Mutating a minibinder against BUD32

The target, EKC/KEOPS complex subunit BUD32 from Sordariomycetes: MLDCGSSCILERVSPGVALKQPVVYLGQTEVDERVANCFSVERQILKRLGHHPRIVRFLGLQGEGILLTEASHGNLQAYLDSHPSTGLGQRLTWCLQVAEAIDYIHSRGVVHSDLRPANLLVHETMPGALDLQLCDFGGSVCQDLGLDGFSLPDGPFYSPVFENESSTLLDIFGMGSLFYTILTGRWPYKTSPGRFAKVDDRLDWEERIVYPNFKAGRFPDVEQLPGGNVILKCWMRQFATARDALAALEEALPVTSSSSIHDGLDNSTKTMGAPDLSDDSRNIQDTAA

The starting binder, 63 residues long: MKDDKLEEAVEKIQKELQKLLGKPVKVKSHYGGRLFEFDPKDFKELTPKDKKEFFRFIKRVFN

Folding the sequences together gives this model.
């Protein structure tokens, strides 16, 4: 028996606090054991990671459930899809925060193994400051604790060169795709932001465009992106560690005070570097997950 | 899930599991497509890598 991806319930139990708990059905033992394993993996990894500003805040356990702080602005995928005018400064800050998160979890022996924008939460940590928190460790790997949740990323956050194995290099590859998505608002090789309207179109796109190119060592053009060489190195598996990728990103991106590059001028960056070939039908990009 | 979309999802999951196992399998749905049933012996035959591929496929179908 296999739950079709609705293996947990997320429920607000008080302001700013969510409870993540398993769905209870009469089912087969193997399906129930998979769900139980995912929850066992997540709680142990959250304990291993402890409190860190780039990680979803673990508040404790309630029965078989996991108490977490609730992010104020939902997940990054939904946020990017609904806020295409997000300024460059915010996007660069988020790229650094992704790298910080991955460096941290790798330093604690954790491989996330399901990196995608939906697993980064957008939280207002101070008025006007939207920060990222990495979430969803139920599919993750922690070898020294003997934990494997059996997840792999999907879409352009995965490459067949990893041969269905979880590793720090898989996370670094996915991090490159996250940088690209944060900077451009769209997935690598996707012609527009948002989700596919049809599942078969997405599956065909992955199998005919994304994965053949990745296997051949070909990647989207990044020449006009800040940190584009770092993105390319993530995809080409040229960083030994997330720490090295973070350091390279810090060197490649401008260090700015909060007031100098922040608001008015960065709003036009999208129009200067954006392709003019978009023939976007309204409502083609479905932001619903 | 609507009946025609549910039937389509069952067929996709069944084909993927058959590909990974190299043999015919049957998949049934329960609770309007929230759970899918197959022989637990078939699931146990999957290697860890094949389990990861299968779960990724399921996520792609329902994402």
């Amino acid at each position: 028996m296999l739950d079709c991806g609705s293996s947990c319930i997320l429920e607000r139990v008080s302001p700013g606090v969510a409870l993540k708990q398993p769905v209870v059905y009469l089912g087969q033992t193997e399906v129930d054991e998979r769900v139980a394993n995912c929850f066992s993996v997540e709680r142990q990894i959250l304990k291993r990671l402890g409190h860190h500003p780039r990680i979803v805040r673990f508040l404790g356990l309630q029965g078989e459930g996991i108490l977490l702080t609730e992010a104020s602005h939902g997940n990054l995928q939904a946020y990017l899809d609904s806020h295409p005018s997000t300024g460059l400064g915010q996007r660069l800050t988020w790229c650094l925060q992704v790298a910080e998160a991955i460096d941290y979890i790798h330093s604690r022996g954790v491989v996330h193994s399901d990196l995608r924008p939906a697993n980064l939460l957008v939280h207002e940590t101070m008025p006007g400051a939207l920060d990222l928190q990495l979430c969803d460790f139920g599919g993750s790997v922690c070898q020294d604790l003997g934990l494997d949740g059996f997840s792999l990323p999907d879409g352009p956050f995965y490459s067949p060169v990893f041969e269905n194995e979880s590793s720090t290099l898989l996370d670094i590859f996915g991090m490159g795709s996250l940088f690209y998505t944060i900077l451009t608002g769209r997935w690598p090789y996707k012609t527009s932001p948002g989700r596919f309207a049809k599942v078969d179109d997405r599956l065909d796109w992955e199998e005919r465009i994304v994965y053949p190119n990745f296997k051949a060592g070909r990647f989207p053009d990044v020449e006009q992106l800040p940190g584009g060489n770092v993105i390319l190195k993530c995809w080409m598996r040229q960083f030994a560690t997330a720490r090295d990728a973070l350091a390279a990103l810090e060197e490649a991106l401008p260090v700015t005070s909060s007031s100098s590059i922040h608001d008015g001028l960065d709003n036009s960056t999208k129009t200067m570097g954006a392709p003019d070939l978009s023939d976007d039908s309204r409502n083609i990009q479905d932001t619903a997950a | 899930m609507k009946d025609d979309k549910l039937e389509e999802a069952v067929e996709k999951i069944q084909k993927e599991l058959q590909k990974l196992l190299g043999k015919p399998v049957k998949v049934k749905s329960h609770y309007g497509g929230r759970l899918f049933e197959f022989d637990p012996k078939d699931f146990k035959e999957l290697t860890p890598k094949d389990k990861k591929e299968f779960f990724r496929f399921i996520k792609r179908v329902f994402n």

In the starting model, the binder's helix 3 lay along target residues D148 to Y158, with N164 and E165 near one end and E206 and E207 toward the other. The binder's strands and adjoining loops met the target's N-terminus and Y25. All structures and binding effects described here were computed, not measured. Each round mutated the best design so far, called the template, and was judged against it.

Round 1. P40N replaced a proline in binder helix 2 that rested against target E30. The predicted verdict was improved binding, and the mutation entered the template. N40 found no stable partner, and binder F62 lost its contact with target C4, so the contacts did not explain the gain.

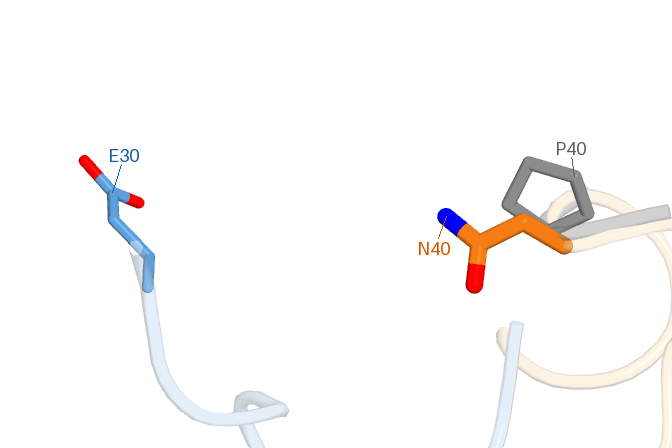
P40N beside target E30, with the old side chain in gray, the new one in orange and target residues in blue. The close-ups each come from a single predicted structure, whose polar contacts are dashed; some don't hold up in repeat predictions, and the text doesn't count them.

Round 2. F54L/R60A changed helix 3, where F54 grazed target L2 and R60 lay against target L203 and formed salt bridges with E206 and E207. Predicted binding worsened sharply, and the template stood. The variant could not be placed with confidence. Removing the charge facing the glutamates was a plausible cause, though F54L may have contributed.

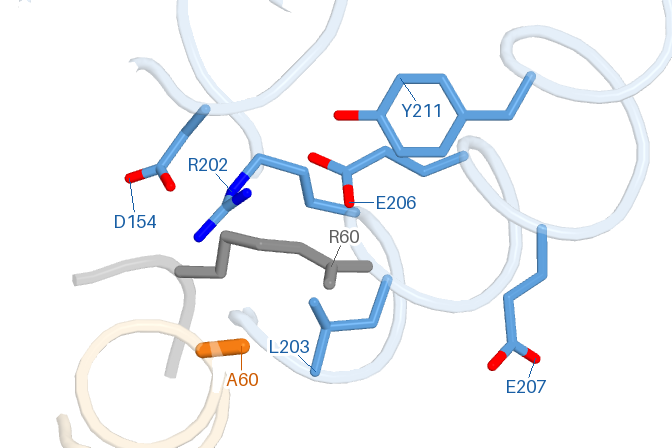
R60A, with target L203, E206 and E207 among the residues drawn.

Round 3. F43W enlarged a helix 2 residue that had no lasting contact with the target. Affinity was expected to increase, and W43 was kept. It packed against target R34, while binder Y31 gained a hydrogen bond to the backbone of target V24 and binder I58 left target C4. The larger indole probably reached a surface that phenylalanine could not, and aromatic rings sit well against arginine.

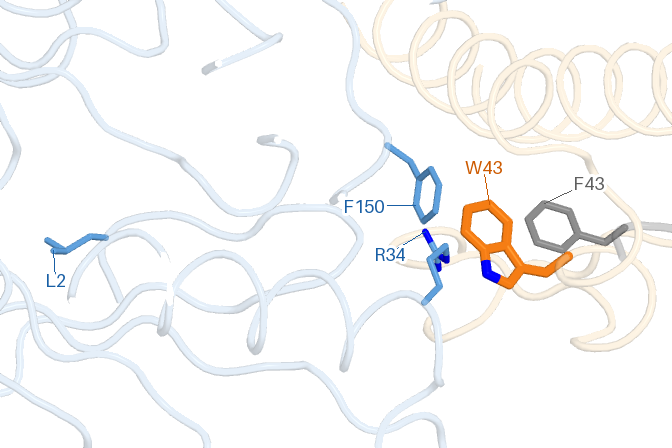
F43W with target L2, R34 and F150.

Round 4. E53T/K59R altered helix 3. E53 hydrogen-bonded to target N164, while K59 paired with target D114 and bonded to the L152 backbone, close to the like charge of R116. The computed verdict was reduced binding, and neither mutation was kept. The new residues preserved those bonds, but the pose shifted: binder R56 gained a salt bridge to target D154, and binder K12 lost its own to target D200. The bulkier arginine may have forced the move, but its effect was not separated from that of E53T.

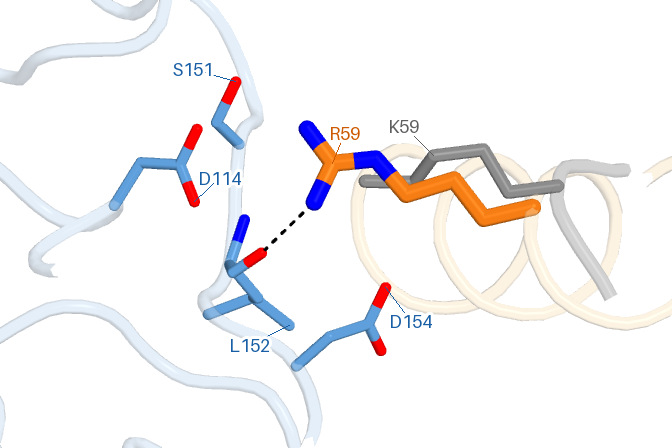
K59R with target D114, S151, L152 and D154, the old binder laid onto the new pose.

Round 5. E8R reversed a helix 1 charge that sat near the similarly charged target D200. Modelled binding worsened, so E8 stayed. R8 never settled on D200 or any other partner, and binder N63 lost a hydrogen bond to target R202. Why relieving an apparent repulsion should hurt was unclear from the contacts.

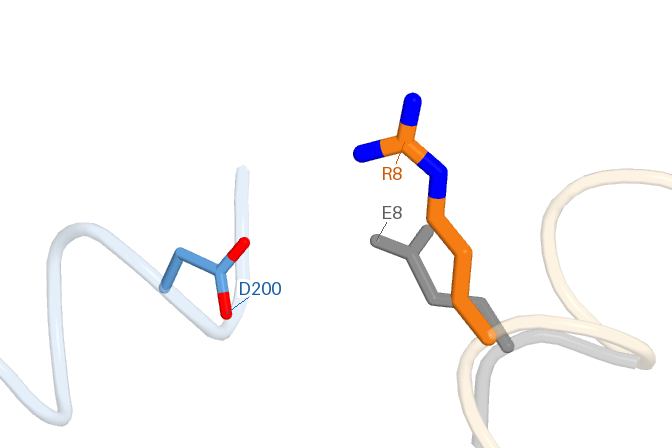
E8R and target D200.

Round 6. R56Q shortened and neutralized a helix 3 residue that lay across target L152, P153, D154 and Y158 and hydrogen-bonded to Y211. With this mutation, affinity was predicted to fall steeply, and the template was retained. No reliable pose emerged. This particular template may have depended on the arginine's charge or its reach to Y211.

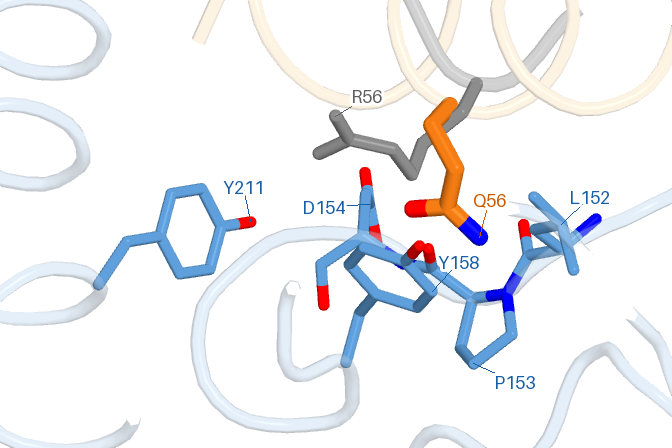
R56Q with target L152, P153, D154, Y158 and Y211, the variant laid onto the earlier design's pose.

Round 7. K52A truncated a helix 3 lysine that ran along target F150 and L152, formed a salt bridge with D148 and hydrogen-bonded to S166. The predicted verdict was greatly reduced binding, and K52 stayed. The model gave no convincing placement. Lysine offers a hydrocarbon stem for packing and a charged tip for polar partners, and alanine presumably could replace neither.

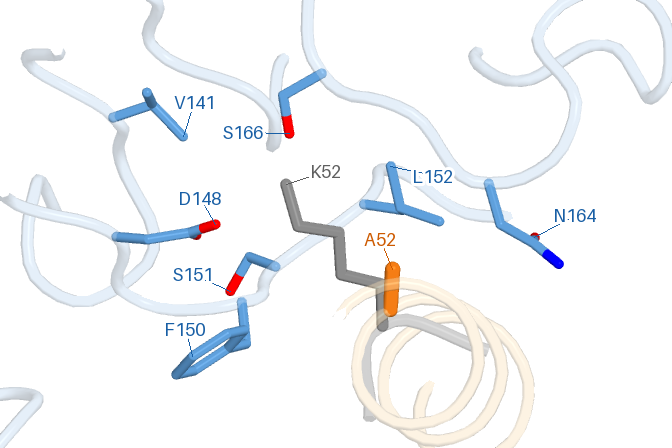
K52A near target D148, F150, L152 and S166, the variant laid onto the earlier design's pose.

Round 8. R56Y/K59A/N63Y replaced R56 on the target's L152 to Y158 stretch, K59 at target D114, and the terminal N63, which hydrogen-bonded to target R195 and R202. Binding was computed to be far worse, and the set was discarded. The complex had no dependable pose. Stripping positive charge from a face opposite D114 and D154 may have mattered, but no single mutation could be blamed.

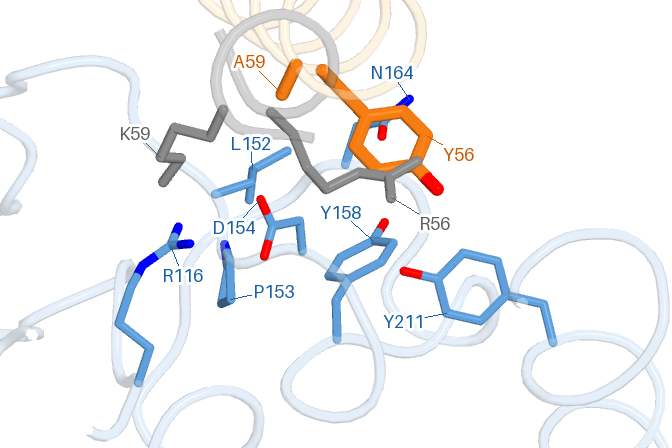
R56Y and K59A, with target R116, L152, P153, D154 and Y158 among the residues drawn.

Round 9. K52P put proline in place of the lysine that engaged target D148, F150, L152 and S166. Affinity was expected to drop heavily, and the template was unchanged. The binder adopted a different pose, with P52 making no persistent contact. As with alanine, losing the lysine's interactions was the likely cause, and proline may also have distorted the helix.

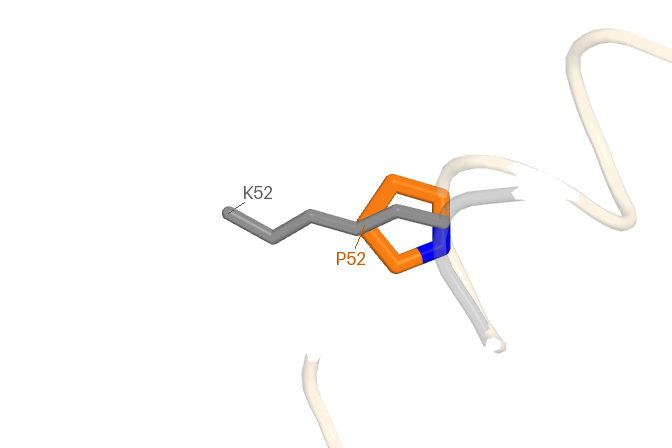
K52P, the old binder laid onto the new pose, with no target residue close enough to be drawn.

Round 10. R34L/L35F changed the binder's loop residue R34, which brushed target C4, S6 and I9, and its strand 2 residue L35, which packed against target V23 and Y25. The modelled verdict was much weaker binding, and both were dropped. In a shifted pose, L34 only skimmed target Y25 and V31, and F35 lay on Y25 and Q28. Binder K44 lost its salt bridge to target E33, and binder Y31 its bond to target V24. The added hydrophobic bulk may have pulled this edge out of register.

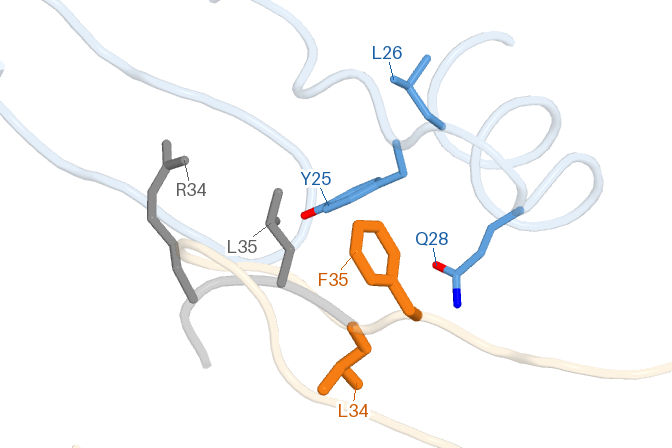
Binder R34L and L35F with target Y25, L26 and Q28, the old binder laid onto the new pose.

Round 11. L35D/F36I changed strand 2, where L35 rested on target V23 and Y25 and F36 lightly touched target Y25 and R34. Predicted binding improved, and both joined the template. D35 hydrogen-bonded to target S7 and formed a salt bridge with target R34, despite the nearby acidic D32, while I36 made only glancing contacts. Binder N40 now bonded to target E30 and the E33 backbone, though binder E53 lost its bond to target N164. This edge seemed to suit polar pairing, but the credit belonged to the two mutations together.

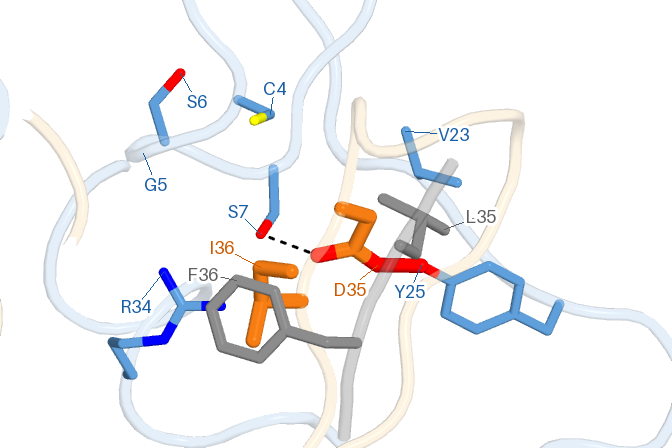
L35D and F36I, with target S7, V23, Y25 and R34 among the residues drawn.

Round 12. H30V/K44R/K51R touched three parts of the binder: H30 in strand 1 lay on target Y25, K44 in helix 2 paired with target E33, and K51 in helix 3 lay on target F150. Affinity was predicted to decrease greatly, and none was kept. Both arginines held the lysines' partners, but V30 no longer engaged the target, and binder N40 lost its bonds to target E30 and V31. Losing the ring against Y25 was a plausible cause, though not an isolated one.

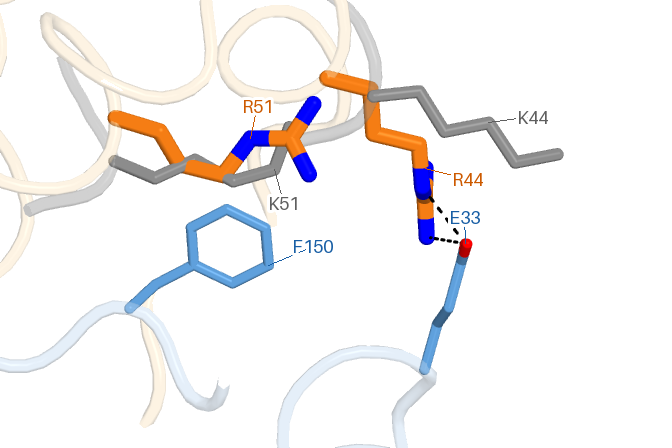
K44R and K51R with target E33 and F150.

Round 13. K52N offered a short, neutral amide in place of the lysine spanning target F150 and L152 to reach D148 and S166. The computed verdict was far weaker binding, so K52 remained. No pose could be trusted. Taken with alanine and proline, this suggested that polarity alone was insufficient and that the position needed length, positive charge or both.

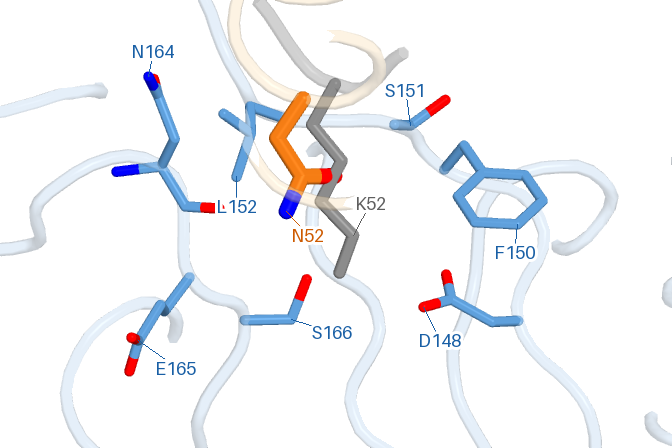
K52N near target D148, F150, L152 and S166, the variant laid onto the earlier design's pose.

Round 14. H30F/N40L/R60G replaced H30 on target Y25, N40 with its hydrogen bonds to target E30, V31 and E33, and R60 at target E206 and E207. Modelled binding worsened severely, and the template stood. The binder had no well-defined placement. Leucine cannot make side-chain hydrogen bonds, and glycine removes the charge and tends to weaken helices, so several causes were possible.

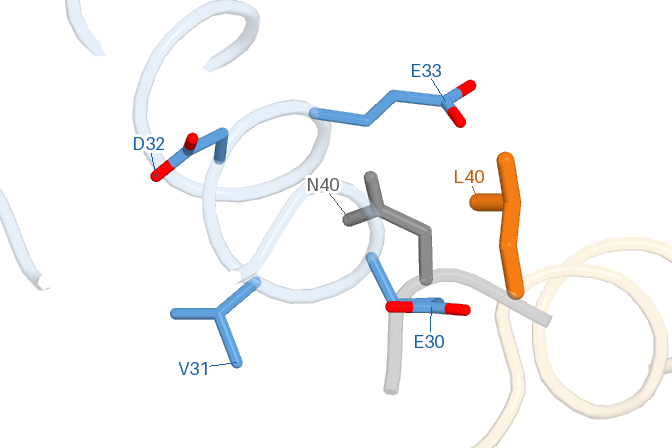
N40L beside target E30, V31, D32 and E33.

Round 15. R60L changed only the arginine that lay on target L203 and paired with E206 and E207. Affinity was expected to decrease, and R60 was retained. L60 packed against target D154, R202 and L203, but the salt bridges were gone, as was the bond from binder R56 to target Y211. Packing apparently could not make up for the charge, consistent with the variants carrying alanine or glycine here.

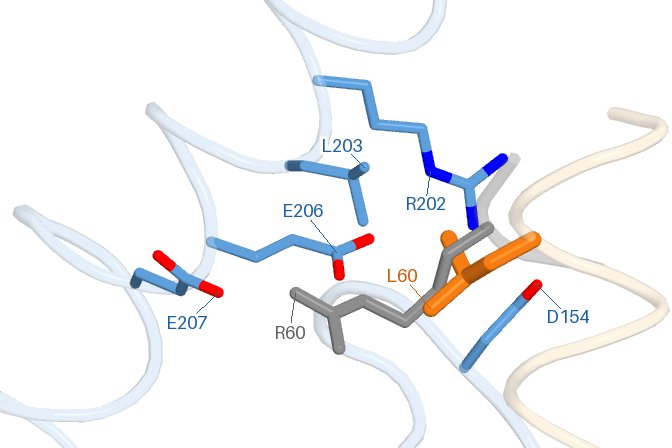
R60L with target D154, R202, L203, E206 and E207.

Round 16. E53Y/K59V replaced E53, by now only skimming target L152 and N164, and K59, still bonded to target D114 and the L152 backbone. The predicted verdict was reduced binding, and neither was carried forward. Y53 stayed just as peripheral, V59 barely reached target R116 and D154, and binder R56 lost packing against target P153 and D154. The missing lysine bonds were the likelier cause, although the mutations were not separated.

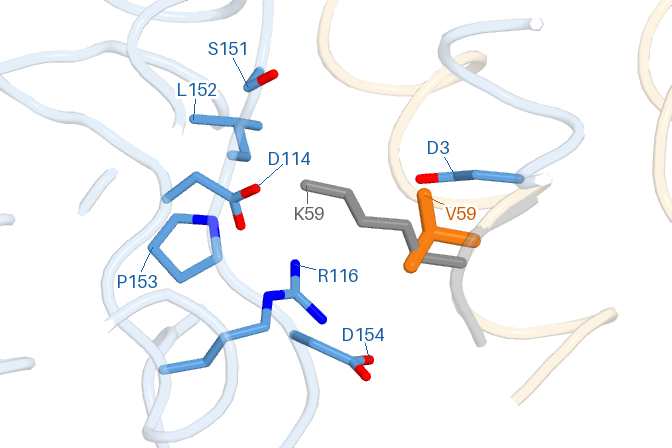
K59V, with target D114, R116, L152 and D154 among the residues drawn.

Round 17. Y31N/F55N/R56Q introduced amides at loop residue Y31, which lay on target V23 and Y25, and in helix 3, where F55 packed against target R34, C38 and F150, and R56 covered L152 to D154 and Y158 and bonded to Y211. Computed binding improved, and all three were kept. N31 only brushed Y25, but N55 hydrogen-bonded to target R34 and the F150 backbone. Q56 kept the arginine's packing and bonded to the P153 backbone, and binder E53 regained target N164. R56Q alone had fared very badly in round 6, so its effect seemed to depend on context, perhaps the neighboring N55 or the altered strand 2.

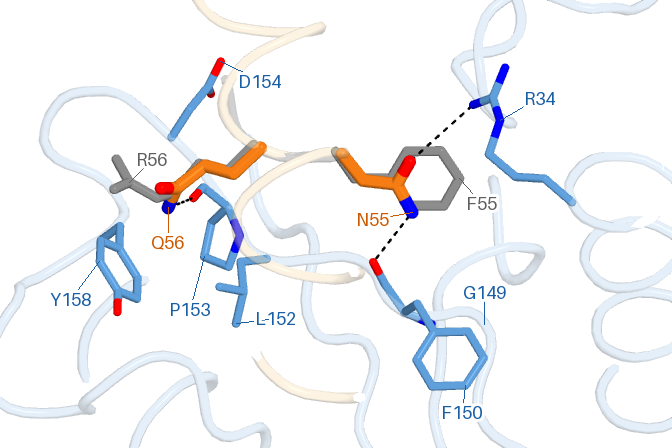
F55N and R56Q, with target R34, F150, L152, P153, D154 and Y158 among the residues drawn.

The best design carried Y31N/L35D/F36I/P40N/F43W/F55N/R56Q. It was predicted to bind far better than the starting binder, with a confidently modelled interface.

Its sequence: MKDDKLEEAVEKIQKELQKLLGKPVKVKSHNGGRDIEFDNKDWKELTPKDKKEFNQFIKRVFN

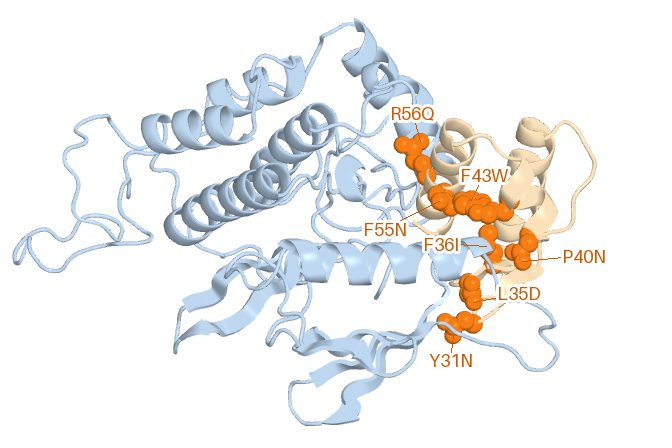
The final complex, with the target in pale blue, the binder in pale orange and the side chains that differ from the start as orange spheres.

Overall, the predictions favored a binder anchored by long, positively charged side chains on helix 3. The clearest case was K52, lying along target F150 and L152 to reach D148, followed by R60 at target E206 and E207. K59 at target D114 also looked worth preserving, though it was never changed alone. Between these anchors, the models accepted amides at binder positions 55 and 56, bonded to the target backbone at F150 and P153, but only as part of a combined change.

Outside helix 3, they favored tryptophan at binder position 43 against target R34 and F150, and asparagine at 40 beside target E30 and E33. Aspartate at 35, introduced with I36, finished against target S6 and Y25, and the best design also kept H30 on target Y25 and K44 paired with target E33. The predictions argued against short or neutral replacements for the basic anchors, against glutamine at 56 without supporting changes, and against paired hydrophobic substitutions at binder positions 34 and 35. They also argued against arginine at 8, however inviting target D200 looked.